Researcher: The target is a bacterial YCII-related domain-containing protein: MKKYLVLYRSEAALSGMTVSEMFARSTPEQMEAGMGAWRAWHEKCGGAVVDLGAPLDKSTAVAAGSEAPSKTSITGYTLLQAGSLEEAVSLMKDHPHFRAPGASVQILECIAMPGM

The starting antibody Fv, with its heavy chain (HC) and light chain (LC) each numbered sequentially, is: VH: DVQLQESGPSLVKPSQTLSLTCSVTGDVIEVGFWSWIRKFPGNRLEYMGYVDDDGGTYYNPSLKSRISITRDTSKNQYYLDLNSVTTEDTATYYCANYSGEYWGQGTLVTVSA VL: DIVLTQSPATLSVTPGNSVSLSCRASQSISIFFHWYQQKSHESPRLLIKYIDTLESGIPSRFRGRGRGTRFRLSINSVETEDFGMYFCQQLEGGTSTFGGGTKLEIK

A model of the two together, with the target as the first chain:
């Protein structure tokens, strides 16, 4: 089994509609429907979800000698385990994240450090 | 700043393929979704489709058999091909990012014999 | 597809007066709804994103509001630079659509 970092991406985040802003605009019914869909996906995946993750909001770019707020499309993460990248991709099929327009994901294989 | 610029022919004959290029500067096309939109005579706007941040595409079903949107990340360009054009495809063609924050200047394409 | 119907088609106004433009959707829209201005020989310019968020650089006399199927763009104290076409757009469904536009012209 290998681990895969899933990065949730949103065009709305790039244009200034942050996750915090989305939450602020949501009714309790909308919040419950969204959380319910995520719970259902989590239950469907079972042990394949190592860490369900968290929504992500503010970002800052840091370089040697500088830092500044940055734009990012990344709005959350999940850590999966699966036998292959292909399996990890199949676990993301019909994920509730894709219900929003302009939604996508990036899936990255986690590798061991050499000699570890 | 992000800038988009359309290029391609201004005149295309019926039954030919309309091919346009959108050149993007100030950002990379691997980030975000990138669209083609056209404006007909009479001020009607039609959303044609987009290429997503993974190179996947979405096409307006009214155009699906005729449209192709592709990209070249090494040139930071994306492209529109519209096959089998008719005079009804005469329009000003725009490239734009998905959220509409950045638009090209538009290019008028006339389809005429 | 979600059909957007803008009204009126043309709106004549004396500079200094305030106006309101309507956009109705055939289906409910959550937040993926934008307003654009297009002046003669120019590209569309994003004014208001996500129903009511003013785009950077747009004057505060522009205001968006609405929910569900009913949306409005208000312009307080219209200036001569505001004349032109106004379009609403939805990105809620798979295929994005635009309204037919409202022409704002000098009275």
């Amino acid at each position: 089994m290998k681990k895969y970092l899933v990065l949730y991406r949103s065009e709305a985040a790039l244009s200034g509609m942050t996750v915090s802003e989305m939450f602020a605009r949501s009714t309790p019914e909308q919040m419950e429907a969204g959380m319910g869909a995520w719970r259902a996906w989590h239950e469907k995946c079972g042990g394949a979800v190592v860490d369900l993750g968290a929504p992500l909001d503010k970002s800052t770019a840091v370089a040697a000698g500088s830092e500044a707020p940055s734009k990012t499309s990344i709005t959350g993460y999940t850590l999966l385990q699966a036998g292959s990248l292909e399996e990890a991709v199949s676990l993301m099929k019909d994920h509730p994240h894709f219900r929003a327009p302009g939604a996508s994901v990036q899936i990255l294989e986690c590798i061991a450090m050499p000699g570890m | 700043d992000v800038q988009l610029q359309e290029s391609g022919p201004s005149l295309v004959k019926p039954s030919q393929t309309l091919s346009l290029t959108c050149s993007v500067t100030g950002d990379v096309i691997e980030v975000g979704f990138w669209s083609w939109i056209r404006k007909f005579p009479g001020n009607r706007l039609e959303y044609m489709g987009y290429v997503d941040d993974d190179g996947g595409t979405y096409y307006n079903p009214s155009l699906k058999s005729r449209i192709s949107i592709t990209r070249d990340t090494s040139k930071n360009q994306y492209y529109l091909d519209l096959n089998s054009v008719t005079t009804e495809d005469t329009a000003t063609y725009y490239c734009a990012n998905y959220s509409g924050e950045y638009w090209g200047q538009g290019t008028l394409v006339t389809v005429s014999a | 597809d979600i059909v957007l119907t803008q009204s009126p088609a043309t709106l004549s106004v004396t500079p200094g007066n305030s106006v309101s433009l309507s956009c109705r959707a055939s289906q409910s829209i959550s937040i993926f709804f934008h307003w654009y201005q297009q002046k003669s020989h120019e590209s569309p310019r994003l004014l208001i994103k996500y129903i009511d968020t003013l785009e950077s650089g747009i004057p505060s006399r522009f205001r968006g509001r609405g929910r569900g199927t009913r949306f409005r763009l208000s312009i307080n104290s219209v200036e001569t630079e505001d004349f032109g076409m106004y379009f609403c757009q939805q990105l809620e469904g798979g295929t994005s659509t635009f309204g037919g536009g409202t022409k704002l012209e000098i009275k």

Modeller: Every structure and every change in binding here is predicted, not measured.

Researcher: After HC F33E, how well does this antibody bind?

Modeller: Probably far less well than before. HC F33, in CDR-H1, rests against target E11, G102 and S104, and its backbone hydrogen-bonds to E11. With glutamate there, no reliable pose emerges. The likely cost is losing the ring while putting a negative charge beside an acidic target residue.

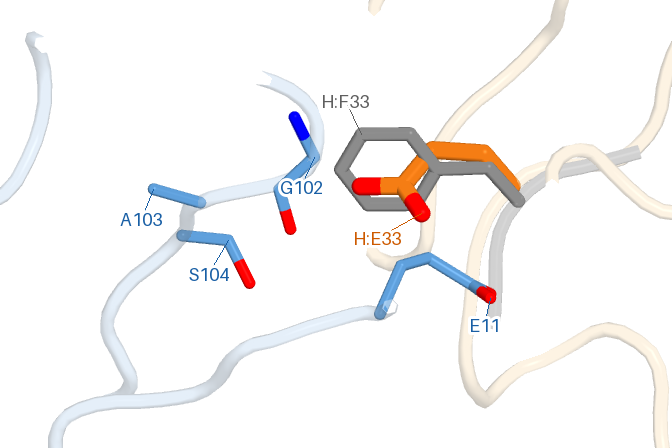
HC F33E laid onto the earlier pose near target E11, G102 and S104, with the old side chain gray, the new one orange and target residues blue. Each close-up shows one of several predicted models, with close polar atoms joined by dashes; a bond that most other predictions lack is treated as absent in the text.

Researcher: What does HC Y98N do to the interaction?

Modeller: It is predicted to loosen it greatly. This CDR-H3 tyrosine lies against target E11 and G102 and hydrogen-bonds to the G102 backbone. The candidate cannot be placed with confidence, and asparagine is plausibly too short to fill that space or reach the backbone.

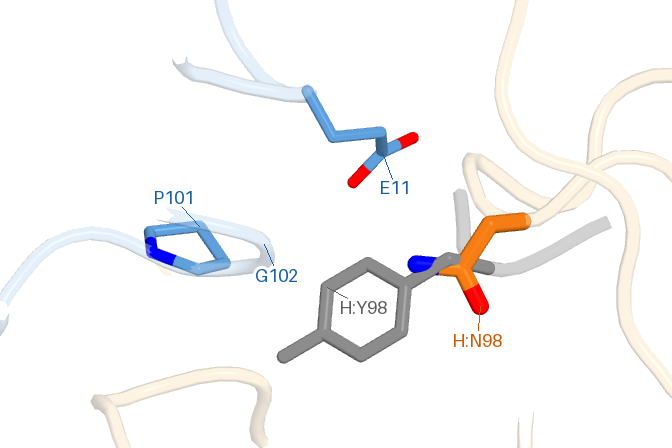
HC Y98N with target E11, P101 and G102.

Researcher: Say we put in HC S99H and LC Y50L. Gain, loss, or no real change?

Modeller: A large predicted loss. HC S99 hydrogen-bonds to target E11, while LC Y50 contacts target A12, S15 and M17, bonding to S15 and, through its backbone, to R25. The new pose is uncertain, and either mutation could be responsible.

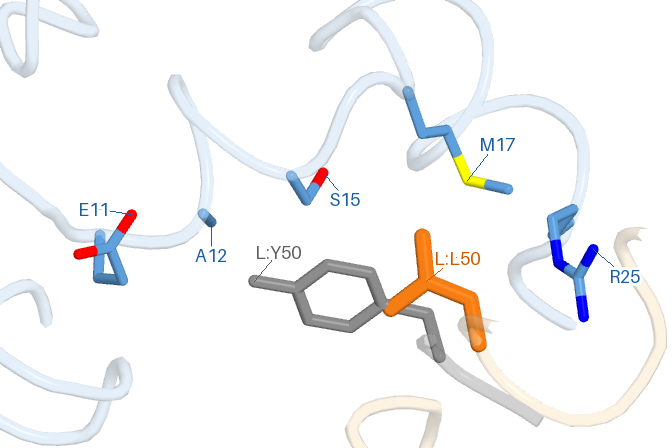
LC Y50L with target A12, S15, M17 and R25.

Researcher: How well does it bind with HC D53S and LC T53P?

Modeller: Probably much less well. HC D53 makes a salt bridge with target R9 and a hydrogen bond to S104, and LC T53 hydrogen-bonds to target R25. No dependable pose remains. Serine lacks the charge and proline the hydroxyl, so links to both arginines may suffer.

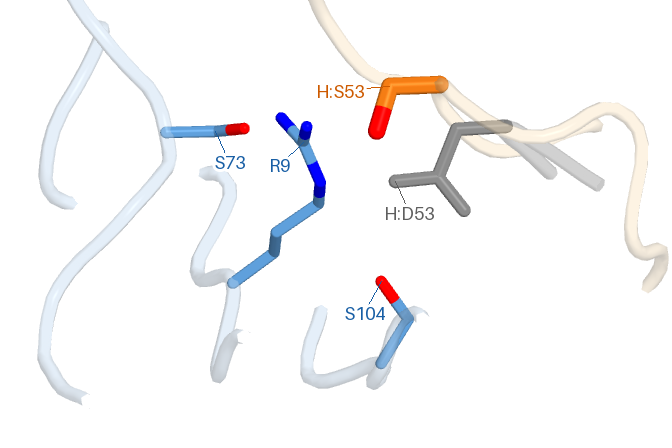
HC D53S with target R9, S73 and S104.

Researcher: What does HC I29V do to the interaction?

Modeller: Nothing notable; it is predicted to hold. Neither side chain keeps steady contact with the target. The hydrogen bond from HC S99 to target E11 disappears, which suggests it is dispensable. The starting sequence remains the best design so far.

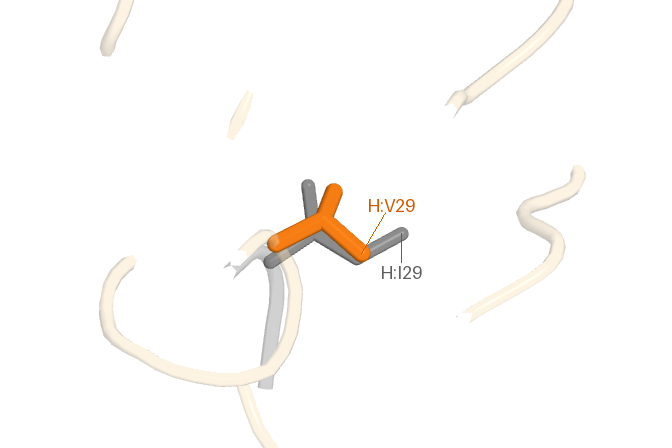
HC I29V, with no target residue close enough to be drawn.

Researcher: Suppose we introduce HC Y102K and LC K49Y. Gain, loss, or neither?

Modeller: No real change is predicted, so neither is kept. HC Y102 only grazes target K71, and the framework residue LC K49 bonds to the backbone of target S15. Neither replacement makes lasting contact. The pose shifts, with HC F33 gaining contact with target L14 and S73 while HC V31 leaves L14, among other exchanges that may cancel out.

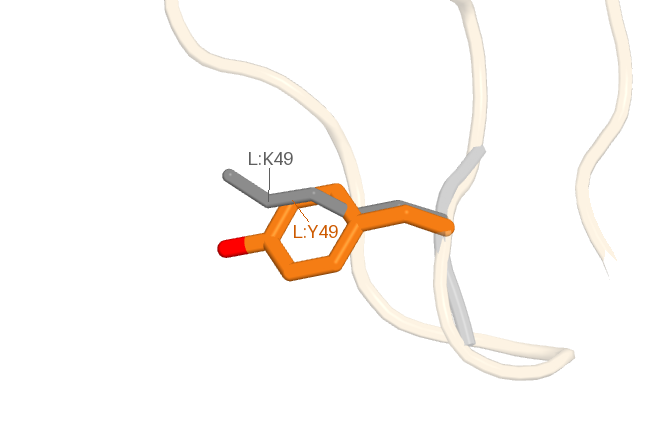
LC K49Y, with the old binder laid onto the new pose and no target residue near enough to show.

Researcher: After HC D53Y and HC D54G, how well does it bind?

Modeller: Probably far less well. Both CDR-H2 aspartates form salt bridges with target R9, and without them there is no trustworthy pose. Losing both charges is a reasonable explanation, though tyrosine's bulk or glycine's flexibility could contribute.

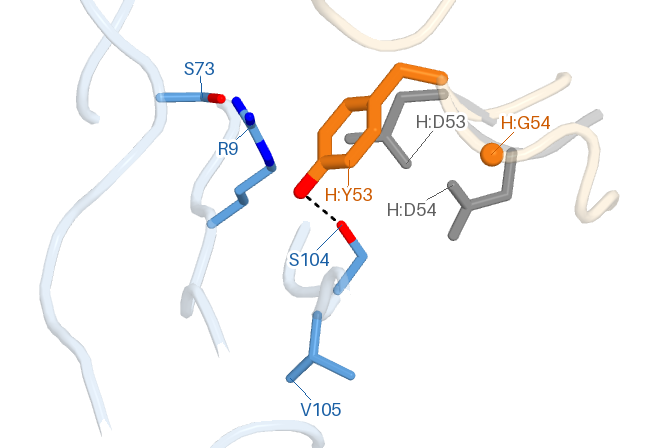
HC D53Y and HC D54G with target R9, S73, S104 and V105.

Researcher: What do LC F32V and LC K49L do to the interaction?

Modeller: They are expected to loosen it sharply. LC F32 sits against target P101 and LC K49 bonds to the target S15 backbone, but the replacements cannot be reliably placed. An earlier candidate tolerates losing that lysine, so suspicion falls on the missing ring, although leucine could bring its own problem.

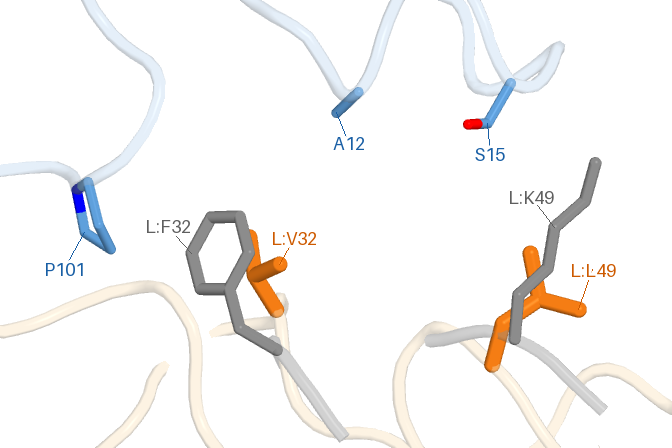
LC F32V and LC K49L with target A12, S15 and P101.

Researcher: Say we engineer in HC G32E. Gain, loss, or no real change?

Modeller: A large loss, by prediction. The glycine just brushes target E11 and L14, and the glutamate candidate finds no convincing pose. As with HC F33E, a negative charge near target E11 may be the trouble.

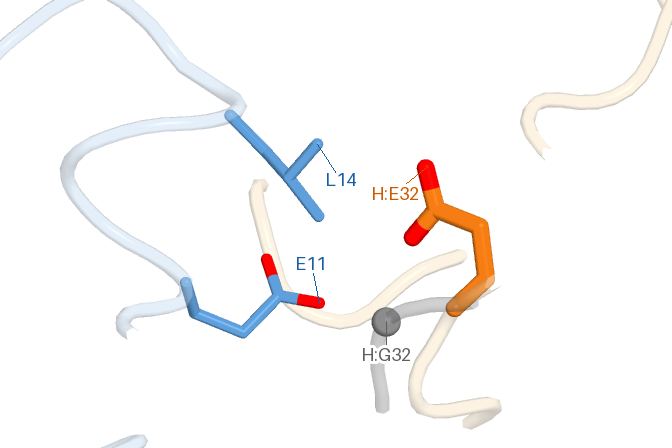
HC G32E laid onto the earlier pose, with target E11 and L14.

Researcher: And how well does it bind after HC G32N?

Modeller: Probably better than before, making this the best design so far. The asparagine only skims target L14 and K71, so its own contacts do not explain the gain. The pose shifts: HC F33 and HC D53 meet target L14, and HC Y50 meets target G102. In exchange, HC V31 leaves L14, and the hydrogen bonds from HC F33 to target E11 and HC D53 to target S104 go. The position evidently accepts a side chain, which points to charge or length as glutamate's problem.

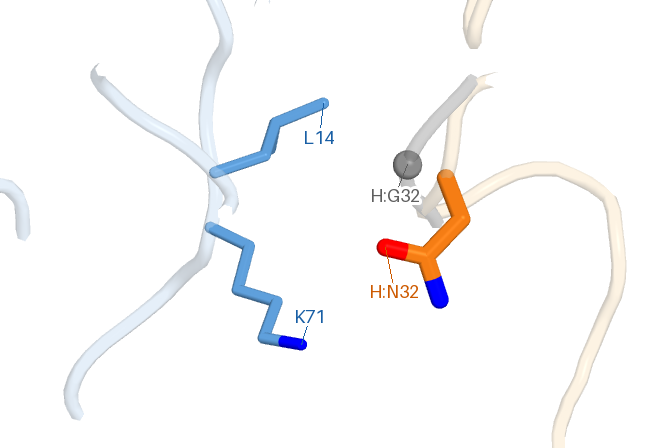
HC G32N with target L14 and K71, the old binder laid onto the new pose.

Researcher: On top of that, what do HC D54L and LC S30D do to the interaction?

Modeller: They are predicted to tighten it. In the shifted pose HC D54 hardly reaches target R9, whereas leucine lies against it, perhaps using the arginine's hydrocarbon stretch. LC S30 only grazes target Q30, whereas aspartate rests on it and hydrogen-bonds to target S26. The LC I29 backbone also bonds to target Q30 and LC I31 gains target M22, though LC G93 loses a backbone bond to target R99. The credit cannot be divided, and both mutations join HC G32N in the best design so far.

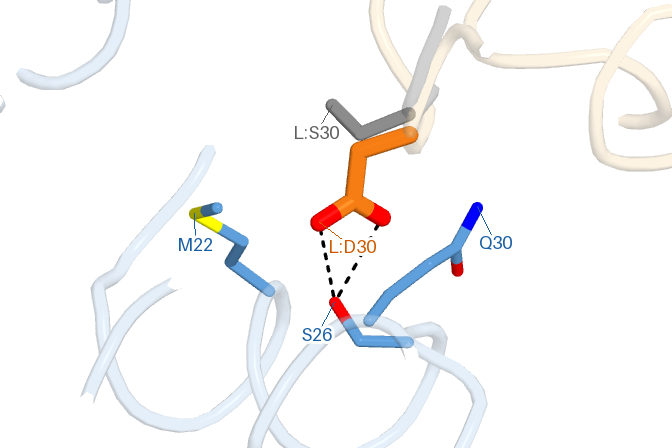
LC S30D with target M22, S26 and Q30.

Researcher: Suppose we add LC I31F. Gain, loss, or neither?

Modeller: No real change is expected. Isoleucine touches target M17, M22 and R25, and phenylalanine trades M17 for S26. Next door, LC D30 swaps its hydrogen bond to target S26 for one to Q30 and a salt bridge with R99. Either hydrophobic side chain seems to serve, and isoleucine stays.

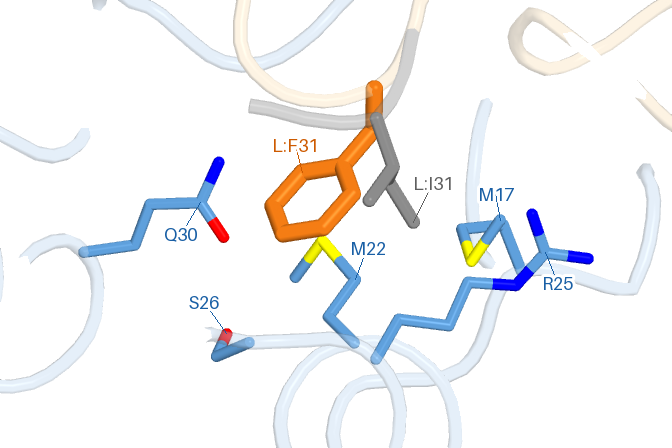
LC I31F with target M17, M22, R25 and S26.

Researcher: After HC F33G and HC D53R, how well does it bind?

Modeller: Probably far less well. HC F33 now covers target E11, L14 and G102, while HC D53 pairs with target R9, touches L14 and hydrogen-bonds to S73. The candidate has no reliable pose. Glycine would leave a gap and arginine would face another positive charge, and either could be enough.

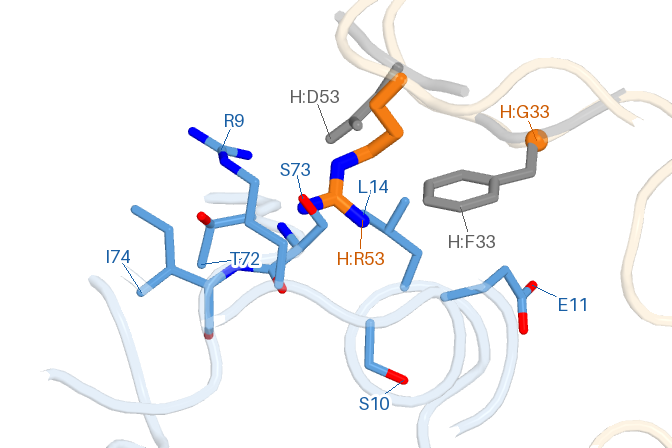
HC D53R and HC F33G laid onto the earlier pose, with target R9, E11, L14 and S73.

Researcher: What does HC F33Y do to the interaction?

Modeller: Nothing notable in the prediction, so it is not carried forward. Tyrosine keeps the contacts with target E11, L14 and G102 and adds a hydrogen bond to the G102 backbone. The ring appears to do the work, and the new bond may only repay the cost of taking the hydroxyl out of water.

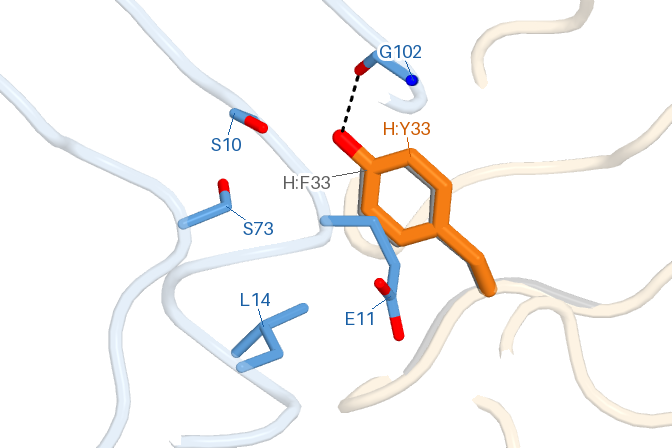
HC F33Y with target E11, L14, S73 and G102.

Researcher: Say we combine HC D53G with LC D30F. Gain, loss, or no real change?

Modeller: A large computed loss. Glycine gives up the contacts of HC D53 with target R9, L14 and S73. LC F30 spreads over target M22, R25, S26 and Q30, but without the hydrogen bond to S26. The pose shifts, and HC F33, HC Y50 and HC L54 each lose a contact. Broader light-chain contact apparently cannot make up for this, though neither mutation is seen alone.

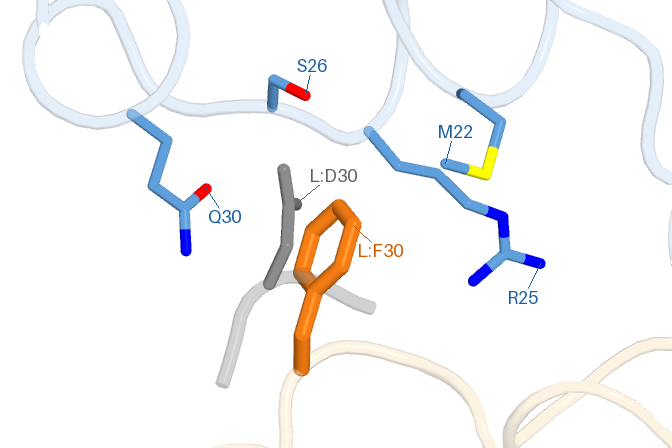
LC D30F with target M22, R25, S26 and Q30.

Researcher: How well does it bind after LC Y50F?

Modeller: Probably less well than the best design so far. The ring stays against target M17 and the backbone gains a bond to target R25, but the hydrogen bond to target S15 is gone, and LC I31 loses contact with R25. Since only a hydroxyl is removed, its bond to S15 seems to matter.

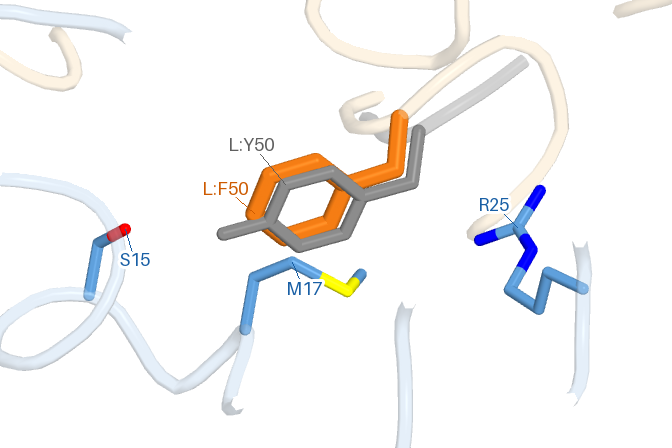
LC Y50F with target S15, M17 and R25.

Researcher: What do HC D53I and LC Y50E do to the interaction?

Modeller: They are predicted to loosen it severely, and no credible pose results. Isoleucine cannot reproduce the aspartate's salt bridge with target R9 or its hydrogen bond to S73, and glutamate is presumably a poor substitute for a ring against target M17. Their shares of the damage are unknown.

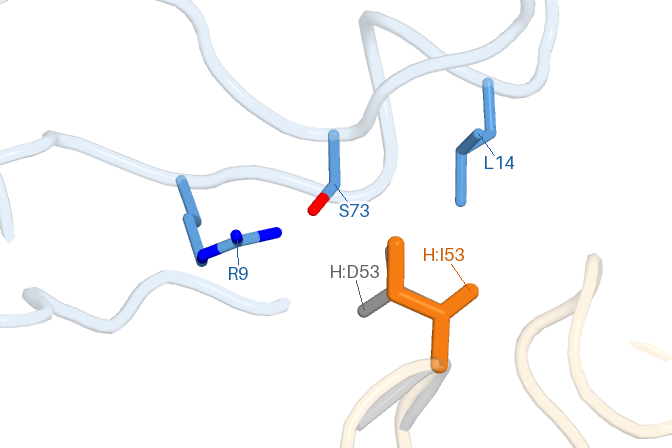
HC D53I laid onto the earlier pose, with target R9, L14 and S73.

Researcher: Suppose we make HC V31M and HC Y98H. Gain, loss, or neither?

Modeller: A large predicted loss. Methionine settles against target K71, which valine only brushes. Histidine keeps the tyrosine's contacts with target E11 and P101, and both it and HC S99 gain hydrogen bonds to E11. However, the bond to the target G102 backbone is lost, and LC I29 and LC D30 let go of target Q30, with D30 also leaving S26. Those losses may outweigh the gains, but they cannot be pinned on one mutation.

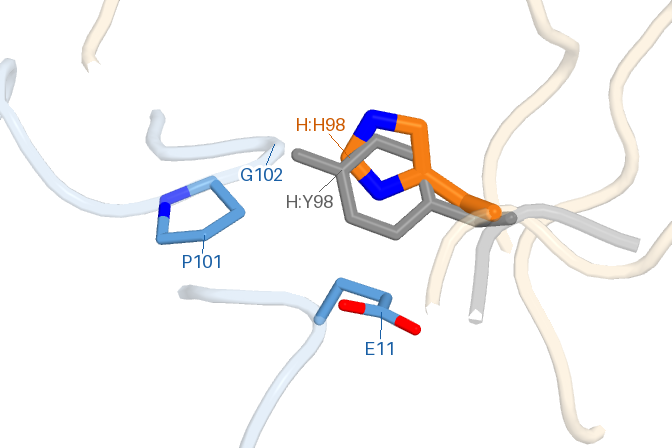
HC Y98H with target E11, P101 and G102.

Researcher: Which design comes out best overall?

Modeller: The one carrying HC G32N, HC D54L and LC S30D. It is predicted to bind better than the start, and its interface is modelled with confidence. Its sequence is: VH: DVQLQESGPSLVKPSQTLSLTCSVTGDVIEVNFWSWIRKFPGNRLEYMGYVDDLGGTYYNPSLKSRISITRDTSKNQYYLDLNSVTTEDTATYYCANYSGEYWGQGTLVTVSA VL: DIVLTQSPATLSVTPGNSVSLSCRASQSIDIFFHWYQQKSHESPRLLIKYIDTLESGIPSRFRGRGRGTRFRLSINSVETEDFGMYFCQQLEGGTSTFGGGTKLEIK

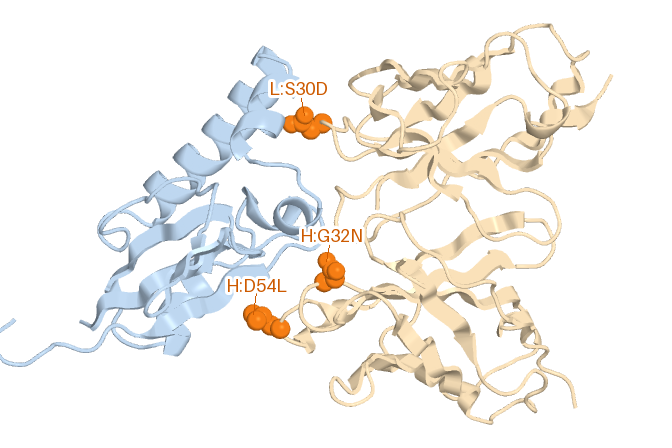
The whole final complex, with the target pale blue, the binder pale orange and the side chains that differ from the start as orange spheres.

Researcher: So what does this target want from a binder?

Modeller: On the heavy chain, the predictions favor aromatic rings against target E11, L14, P101 and G102: phenylalanine or tyrosine at HC 33, and tyrosine at HC 98. They favor neutral asparagine at HC 32. Facing target R9, they favor aspartate at HC 53, although every replacement there comes with a second mutation. Leucine at HC 54 and aspartate at LC 30 are favored as a pair.

On the light chain, they favor hydrophobic side chains at LC 31 and LC 32 over target M17 and M22, and a tyrosine at LC 50 whose hydroxyl can reach target S15. In the final model, LC D52 and LC T53 hold target R25, and LC E92 pairs with target R99.

The predictions argue against glutamate at HC 32 or HC 33 near target E11, against shrinking the interface rings, and against removing the charge at HC 53 or the hydroxyl at LC 50. An added hydrogen bond or a larger side chain does not by itself mean better predicted binding.